# Designing a nanobody against Aca2: one variant at a time

## The target and its site

The target is Aca2, an anti-CRISPR-associated protein from Gammaproteobacteria; Aca proteins are known as repressors of anti-CRISPR genes. The chain used here may be one domain of it.

Target sequence: MTHYELQALRKLLMLEVSEAAREIGDVSPRSWQYWESGRSPVPDDVANQIRNLTDMRYQLLELRTEQIEKAGKPIQLNFYRTLDDYEAVTGKRDVVSWRLTQAVAATLFAEGDVTLVEQGGLTLE

What does the binder face? Mostly helices. Greasy target side chains (I24, L53, M56, L60, V96, L100) lie among polar ones (Q49, N52, Q59) and acidic ones (D45, D55). Loops at the edge add D26, K92, R93, D94 and E125.

The binder is a nanobody, numbered straight along its chain rather than by an antibody scheme.

Starting sequence: DVQLVESGGGLVQPGGSLRLSCAASESLSRIILMAWYRQGPGEQRELVAVILNNRLEIYADSVKGRFTISRDNAKNMVYLLMSNLRPEDTAVYYCNRGSKDPWGQGTQVTVSS

In the starting model, binder I32 and L33 (CDR1) pack on target L53, and V50 (CDR2) and L47 (framework) pack on target M56. Binder N53 H-bonds to D94, and S99 (CDR3) H-bonds to D55 and Q59. Everything that follows, structures and outcomes alike, is computed; nobody has measured binding here, and whether any design really binds is unknown.

## R55Y

R55 sits in CDR2, near the target's K92–D94 loop. What happens when this long, positively charged side chain becomes an aromatic, uncharged tyrosine?

Result: R55Y comes out ahead in the prediction and joins the current lead. R55 packs on D94, and its backbone H-bonds to K92. Y55 keeps both contacts and also packs on K92. Removing a positive charge beside the target's lysine probably helps. Elsewhere, I32 gains packing on V96, while S99 loses a backbone H-bond to D55.

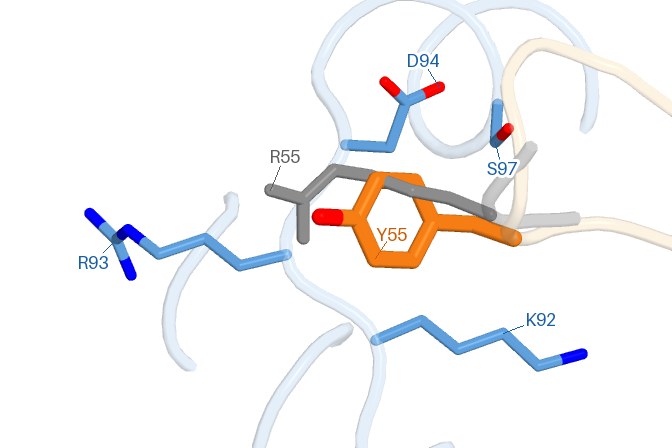
Close-up of R55Y with target residues K92, R93, D94 and S97; the old side chain is gray, the new one orange and the target blue. In every panel, a dashed line is a polar contact in that particular model; the text goes by what most predictions agree on, which may be fewer bonds.

## G98S

G98 is in CDR3 and has no side chain. Can the binder use a small hydroxyl there?

Result: G98S falls far behind the current lead in the prediction, so G98 stays. The local contacts don't explain this: G98 only grazes N52, whereas S98 packs on N52 and H-bonds to D55. The losses are elsewhere, as I32 gives up V96, N53 its packing on D94, and D101 an H-bond to N52. Perhaps even a small side chain disturbs the loop.

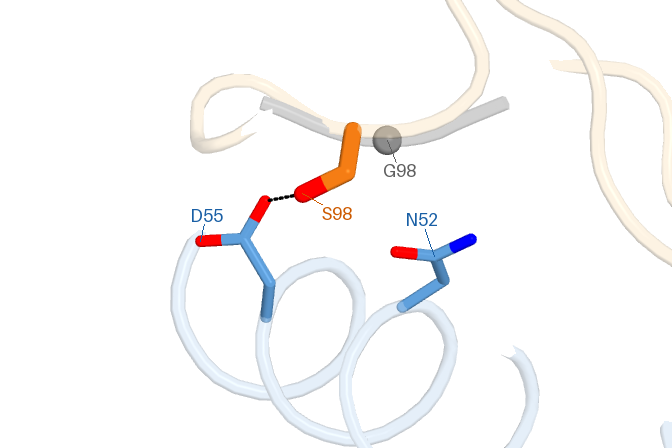
Close-up of G98S with target residues N52 and D55.

## L33F + N53H

L33 is in CDR1 and N53 in CDR2. How does the lead respond to a larger aromatic at 33 together with a histidine at 53?

Result: The pair is predicted to be very harmful, and neither change is kept. F33 holds L33's packing on L53 and M56 and adds N52. H53 keeps the H-bond to D94 but loses the packing on it. Farther away, L52 lets go of L100, I58 of L124, and K64 of its H-bond to the backbone of E125. The bulkier ring may push neighbors out of place, but the two changes can't be judged separately.

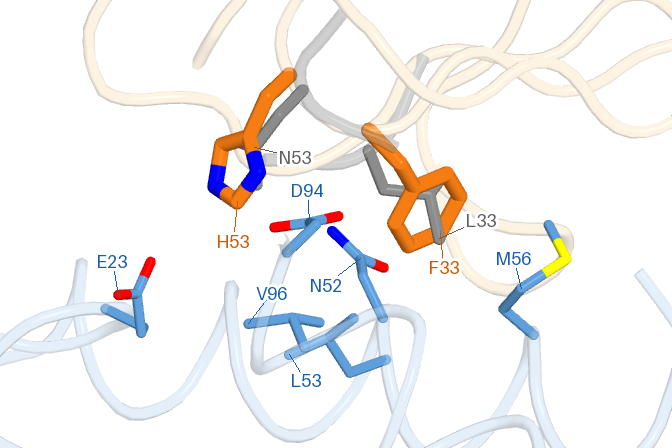
Close-up of L33F and N53H with target residues E23, N52, L53, M56, D94 and V96.

## L52V

L52 is a greasy CDR2 residue. Does a shorter, branched valine serve as well?

Result: This variant comes out ahead, and the current lead now carries R55Y and L52V. L52 packs on L100; V52 packs on V96 and S97 instead, while L33 gains packing on N52. The likely reason is size: valine stays greasy but seems to suit the surface around V96 better.

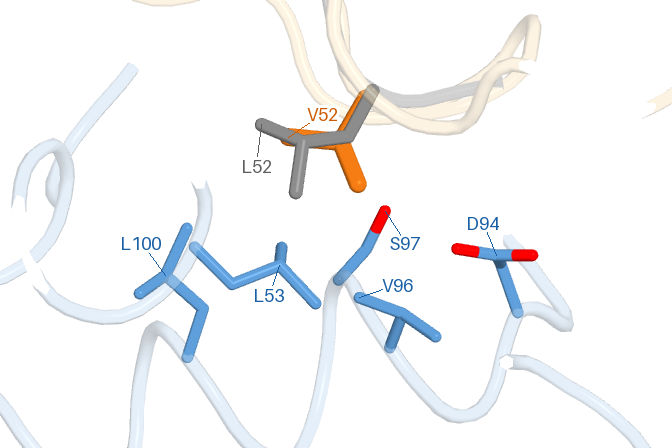
Close-up of L52V with target residues L53, D94, V96, S97 and L100.

## S99D

S99 is a small polar residue in CDR3. What if it gains a negative charge?

Result: S99D is predicted to be harmful, and serine remains. S99 H-bonds to D55 and Q59. D99 has neither bond and places its charge close to the target's D55, which is also negative. Repulsion between the two is the probable cause.

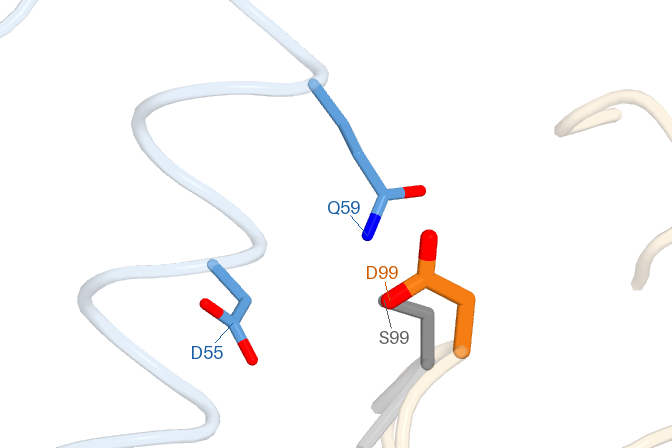
Close-up of S99D with target residues D55 and Q59.

## R30N + I32P

Both positions are in CDR1. Can the loop take an uncharged asparagine at 30 and a rigid proline at 32?

Result: The double variant lands far behind in the prediction, and the lead is unchanged. R30 forms a salt bridge with D45, and its backbone H-bonds to Q49. I32 packs on I24, Q49, L53 and V96, and its backbone also H-bonds to Q49. For N30 and P32 the model can't place the contacts reliably. Losing a charge that pairs with D45 and stiffening the loop could each contribute; the pair doesn't say which matters more.

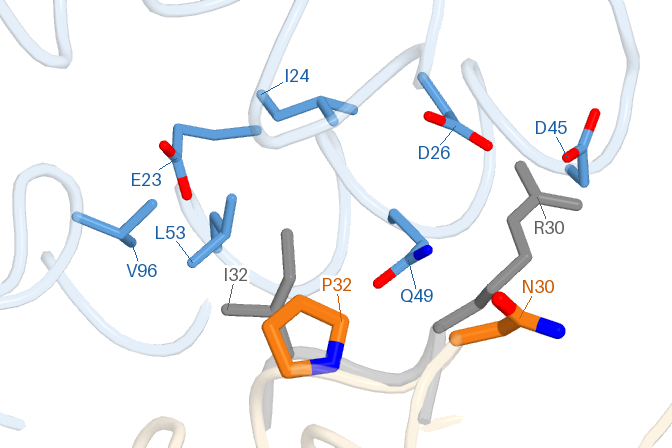
Close-up of I32P and R30N, laid onto the earlier design's pose, with target residues E23, I24, D26, D45, Q49, L53 and V96.

## A35F + Y59V

A35 (CDR1) and Y59 (CDR2) both sit at the margin of the interface. Is there room for a large ring at 35 while 59 shrinks to valine?

Result: Together these changes are predicted to be very harmful, and neither is adopted. A35 only brushes M56, while F35 packs on it. Position 59 makes the same slight contact with L63 before and after. Meanwhile Y37 loses its packing on Q59, L47 on M56 and I58 on L124, though R97 gains a backbone H-bond to N52. The added bulk of F35 may displace these neighbors.

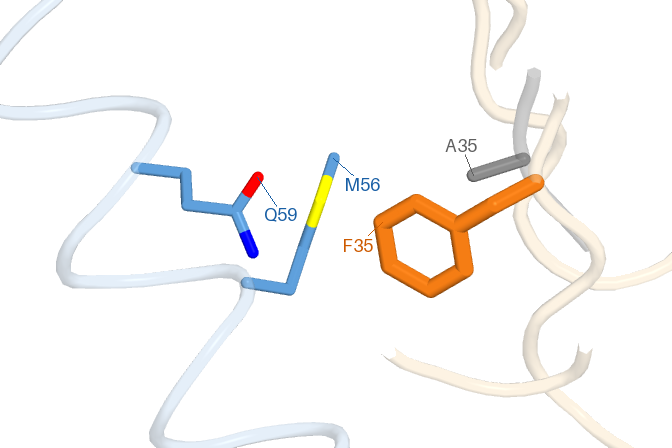
Close-up of A35F with target residues M56 and Q59.

## Y55N

Position 55 in CDR2 now holds tyrosine. Is the aromatic ring needed, or will a small polar side chain do?

Result: Y55N is predicted to be harmless, about level with the current lead, which keeps Y55. N55 still packs on K92 and D94 and retains the backbone H-bond to K92. It adds H-bonds to Y86 and S97 and packs on S97. These polar contacts may make up for the missing ring.

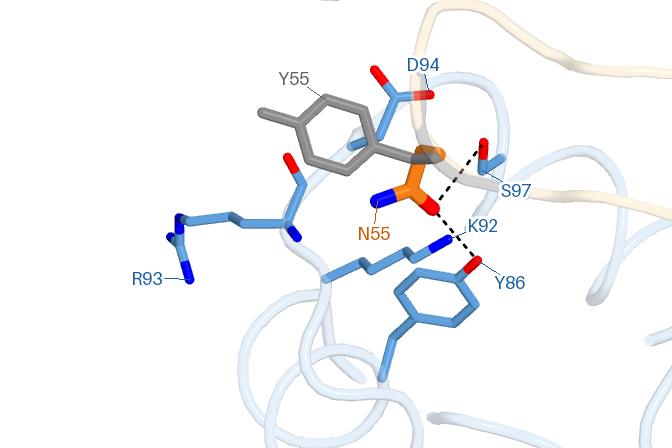
Close-up of Y55N with target residues Y86, K92, R93, D94 and S97.

## V50W + L56F

These two greasy CDR2 residues both become large aromatics. Does more surface mean a better fit?

Result: The pair comes out behind in the prediction and is dropped. W50 keeps V50's packing on M56 and adds L60. F56 also reaches L60, and still packs on S97 and E125, but its backbone no longer H-bonds to S97. Two new salt bridges, R30 to D26 and R97 to D45, don't rescue the variant. L33 loses L53, Y37 loses its packing on Q59, and I58 loses L124, perhaps because the rings crowd the surface.

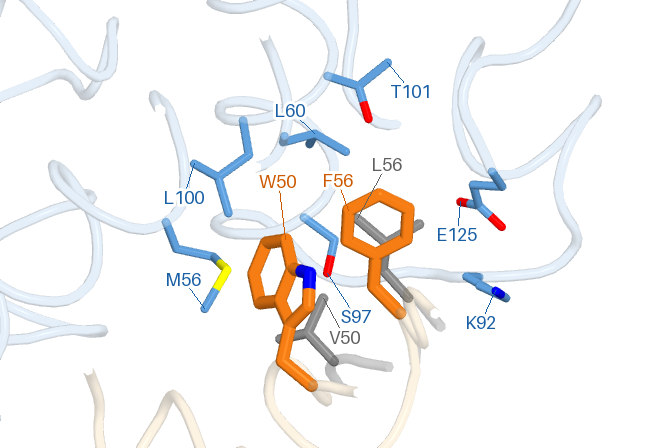
Close-up of L56F and V50W with target residues M56, L60, K92, S97, L100, T101 and E125.

## N53E + S99F

N53 (CDR2) faces D94, and S99 (CDR3) faces D55 and Q59. How do a negative charge at 53 and a greasy ring at 99 fare?

Result: This variant is far behind in the prediction, and the lead stands. N53 H-bonds to D94 and packs on it; S99 H-bonds to D55 and Q59. Neither replacement has a contact the model can place with confidence. E53 would bring a negative charge toward D94, and F99 can't H-bond through its side chain, so both are suspect, though the share of each is unknown.

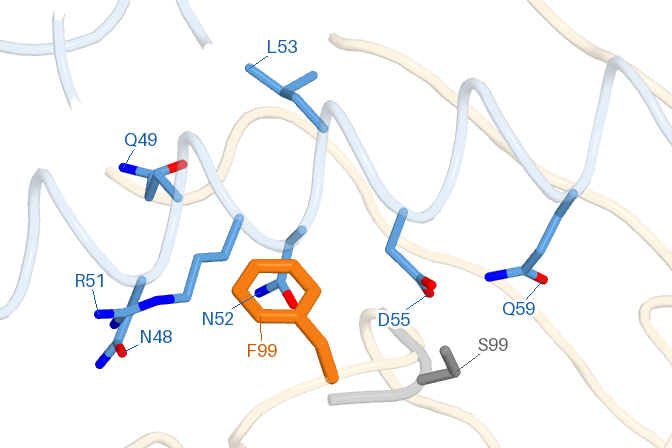
Close-up of S99F, laid onto the earlier design's pose, with target residues N48, Q49, R51, N52, L53, D55 and Q59.

## G98H

The CDR3 glycine is changed again, this time to a polar ring. Can histidine engage the acidic D55 nearby?

Result: It can, yet G98H is predicted to be harmful, and glycine stays. H98 H-bonds to D55 and packs on D55, M56 and Q59, where G98 only grazes N52. In exchange, Y37 loses both its H-bond to Q59 and its packing there, and L47 loses M56. The side chain's bulk probably displaces these framework contacts.

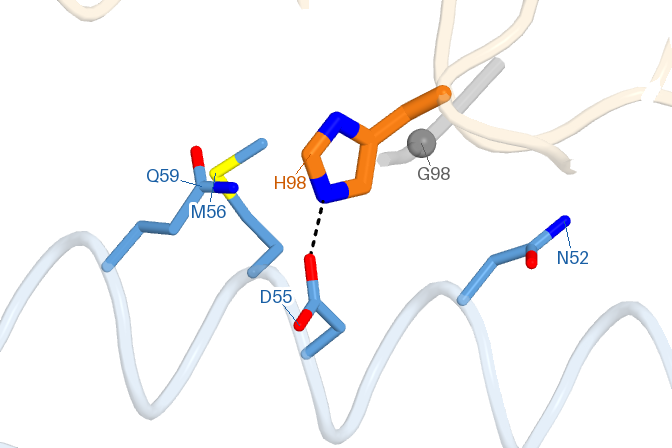
Close-up of G98H with target residues N52, D55, M56 and Q59.

## V50A + D101E

V50 (CDR2) packs on M56, and D101 (CDR3) touches N52 only lightly. What follows from a smaller residue at 50 and a longer acid at 101?

Result: The pair comes out ahead, so the current lead now holds R55Y, L52V, V50A and D101E. A50 still packs on M56, and E101 has no steady target contact. I58 moves from L124 to M56, while R97 gains a salt bridge with D45 and a backbone H-bond to N52. Some contacts go: Y55's backbone H-bond to K92 and S99's H-bond to D55. Alanine may make room for I58 at M56, but the gain can't be assigned to either change alone.

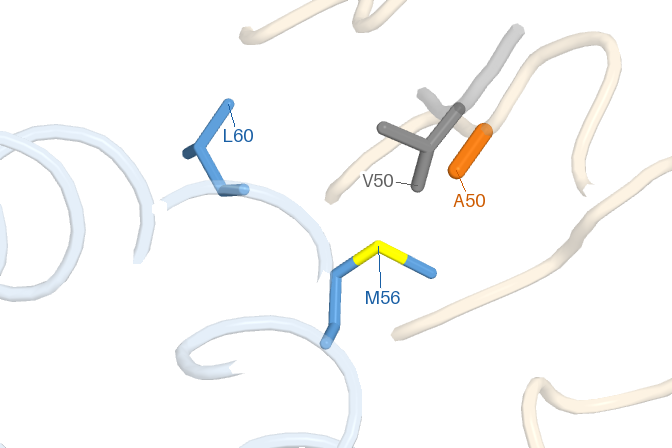
Close-up of V50A with target residues M56 and L60.

## G98Y

With the new lead in place, does a large aromatic at 98 find a use?

Result: G98Y drops far behind in the prediction and is not kept. Y98 packs on N52, D55 and M56, well beyond glycine's light touch. Still, Y37 again loses its H-bond and packing on Q59, and L47 loses M56. D61 also ends up close to the target's E66, another negative charge. As with histidine, bulk at 98 seems to cost more than it brings.

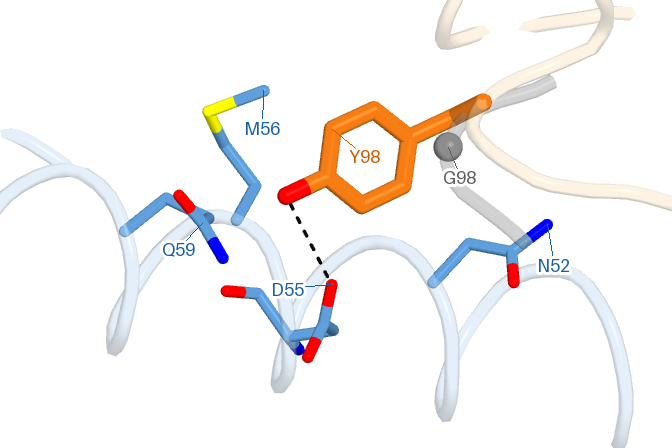
Close-up of G98Y with target residues N52, D55, M56 and Q59.

## Y55S

Can position 55 go smaller still, to serine?

Result: The prediction shows essentially no change, and Y55 remains in the lead. S55 keeps the packing on K92 and D94 and adds H-bonds to Y86 and S97. The backbones of V52 and N54 gain H-bonds to S97 and K92. Polar contacts again appear to offset the loss of the ring.

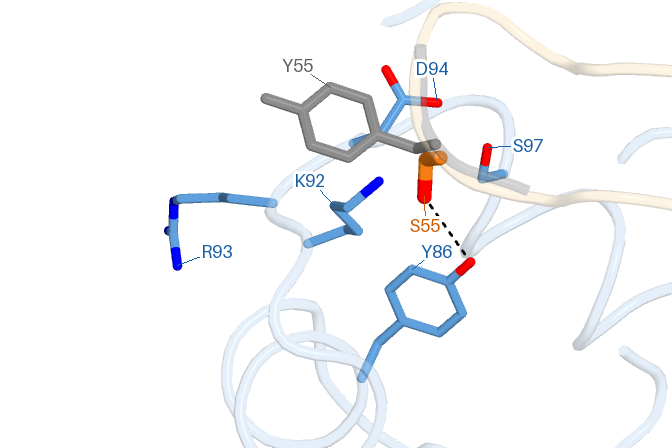
Close-up of Y55S with target residues Y86, K92, R93, D94 and S97.

## R30Y + L56M

R30 (CDR1) lies by D26, and L56 (CDR2) by S97. What if the charge gives way to a ring and leucine to a flexible methionine?

Result: Together they are predicted to be harmless, level with the lead, and aren't carried forward. Y30 keeps the backbone H-bond to Q49 but not the packing on D26. The binder's new methionine keeps both of L56's contacts with S97. Around them, L47 gains Q59 and E101 an H-bond to N52, while L33 loses L53 and V52 loses S97. Gains and losses may simply cancel.

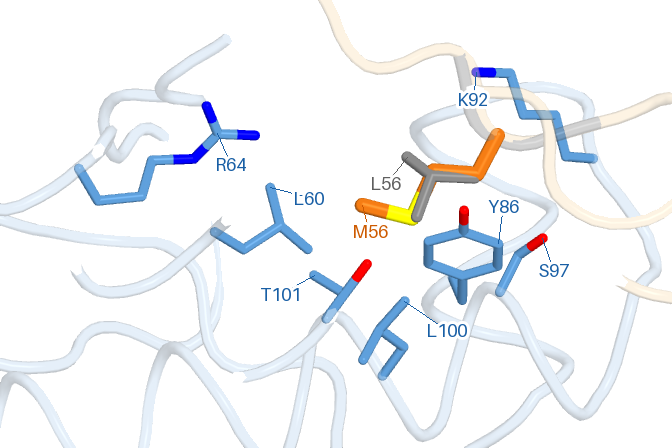
Close-up of L56M with target residues L60, R64, Y86, K92, S97, L100 and T101.

## S99T

Does one extra methyl group matter at position 99 in CDR3?

Result: Hardly; S99T is about even with the lead in the prediction, and serine is retained. S99 now only skims N52, whereas T99 H-bonds to D55. E101 gains an H-bond to N52, and L33 loses its packing on L53. Threonine keeps the small, uncharged, polar character of serine, which probably explains the tolerance.

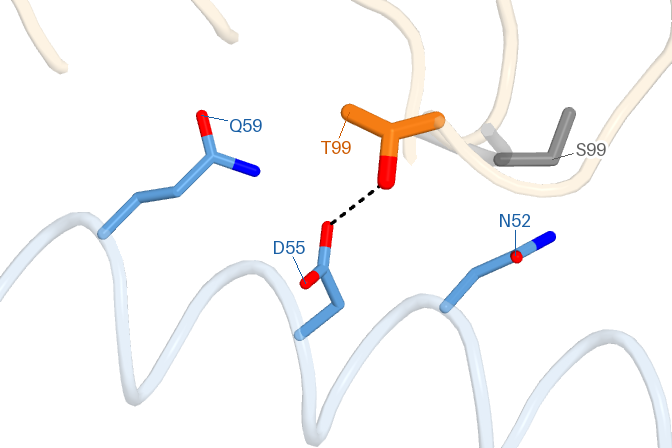
Close-up of S99T with target residues N52, D55 and Q59.

## I32V

I32 is the greasy center of CDR1's contact. Can it be trimmed to valine?

Result: I32V is predicted to be harmless, neither gaining nor losing ground, and I32 stays. V32 keeps the backbone H-bond to Q49 and the packing on L53 and V96, but gives up I24 and the packing on Q49. E101 gains contact with N52, while Y37 loses Q59. Valine likely stays greasy enough for the core of this patch.

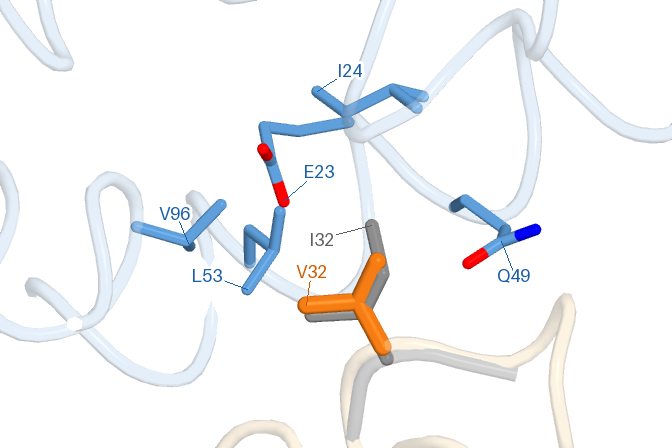
Close-up of I32V with target residues E23, I24, Q49, L53 and V96.

## V52K

V52 packs on V96 and S97. What does a long, positively charged side chain do there?

Result: V52K lands far behind in the prediction, and valine is kept. The model finds no reliable placement for K52, so the valine's packing has no clear replacement. A charge is probably a poor match for greasy V96.

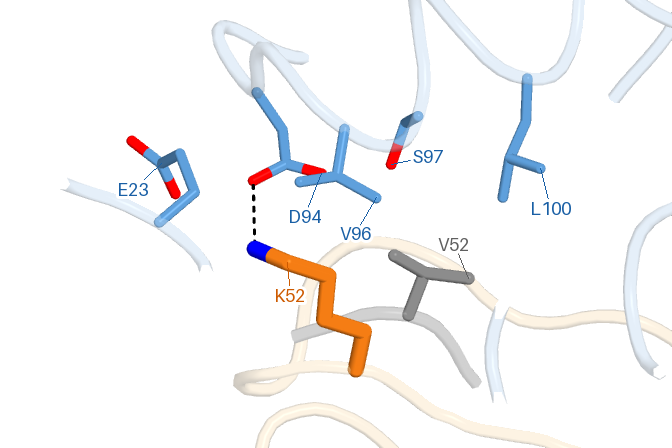
Close-up of V52K with target residues E23, D94, V96, S97 and L100.

## The overall best

Which design leads at the end? The one carrying V50A, L52V, R55Y and D101E, which is predicted to be far better than the starting design.

Final sequence: DVQLVESGGGLVQPGGSLRLSCAASESLSRIILMAWYRQGPGEQRELVAAIVNNYLEIYADSVKGRFTISRDNAKNMVYLLMSNLRPEDTAVYYCNRGSKEPWGQGTQVTVSS

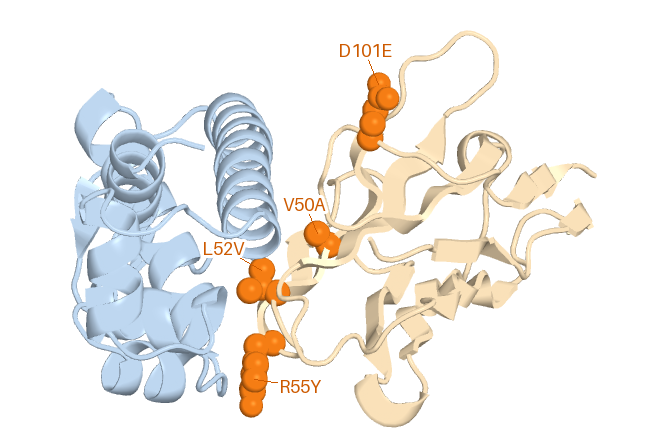
The whole final complex, with the target pale blue, the binder pale orange and the side chains that differ from the start as orange spheres.

## What does this target want from a binder?

The predictions favor a greasy center. Binder I32 and L33 cover L53, and V52 covers V96. At 32, isoleucine and valine do equally well; at 52, valine beats leucine and lysine fares very badly. Around M56 they favor modest size: alanine at 50 is in the winning pair, while tryptophan at 50 and phenylalanine at 33 or 35 appear only in losing pairs, so their own effects remain uncertain.

Polar and charged partners belong at the edges. N53 suits D94, and both replacements tried there lose, though always alongside another change. R97 can pair with D45, but no variant tests it. At 55, beside K92, the predictions favor an uncharged side chain: tyrosine beats arginine, and asparagine and serine match tyrosine.

CDR3 calls for restraint. Position 99 accepts serine or threonine, but aspartate does worse near D55. Position 98 is best left as glycine, since serine, histidine and tyrosine all fall behind despite making more contacts of their own. That is the broadest lesson here: a new contact is worth having only if the neighbors keep theirs.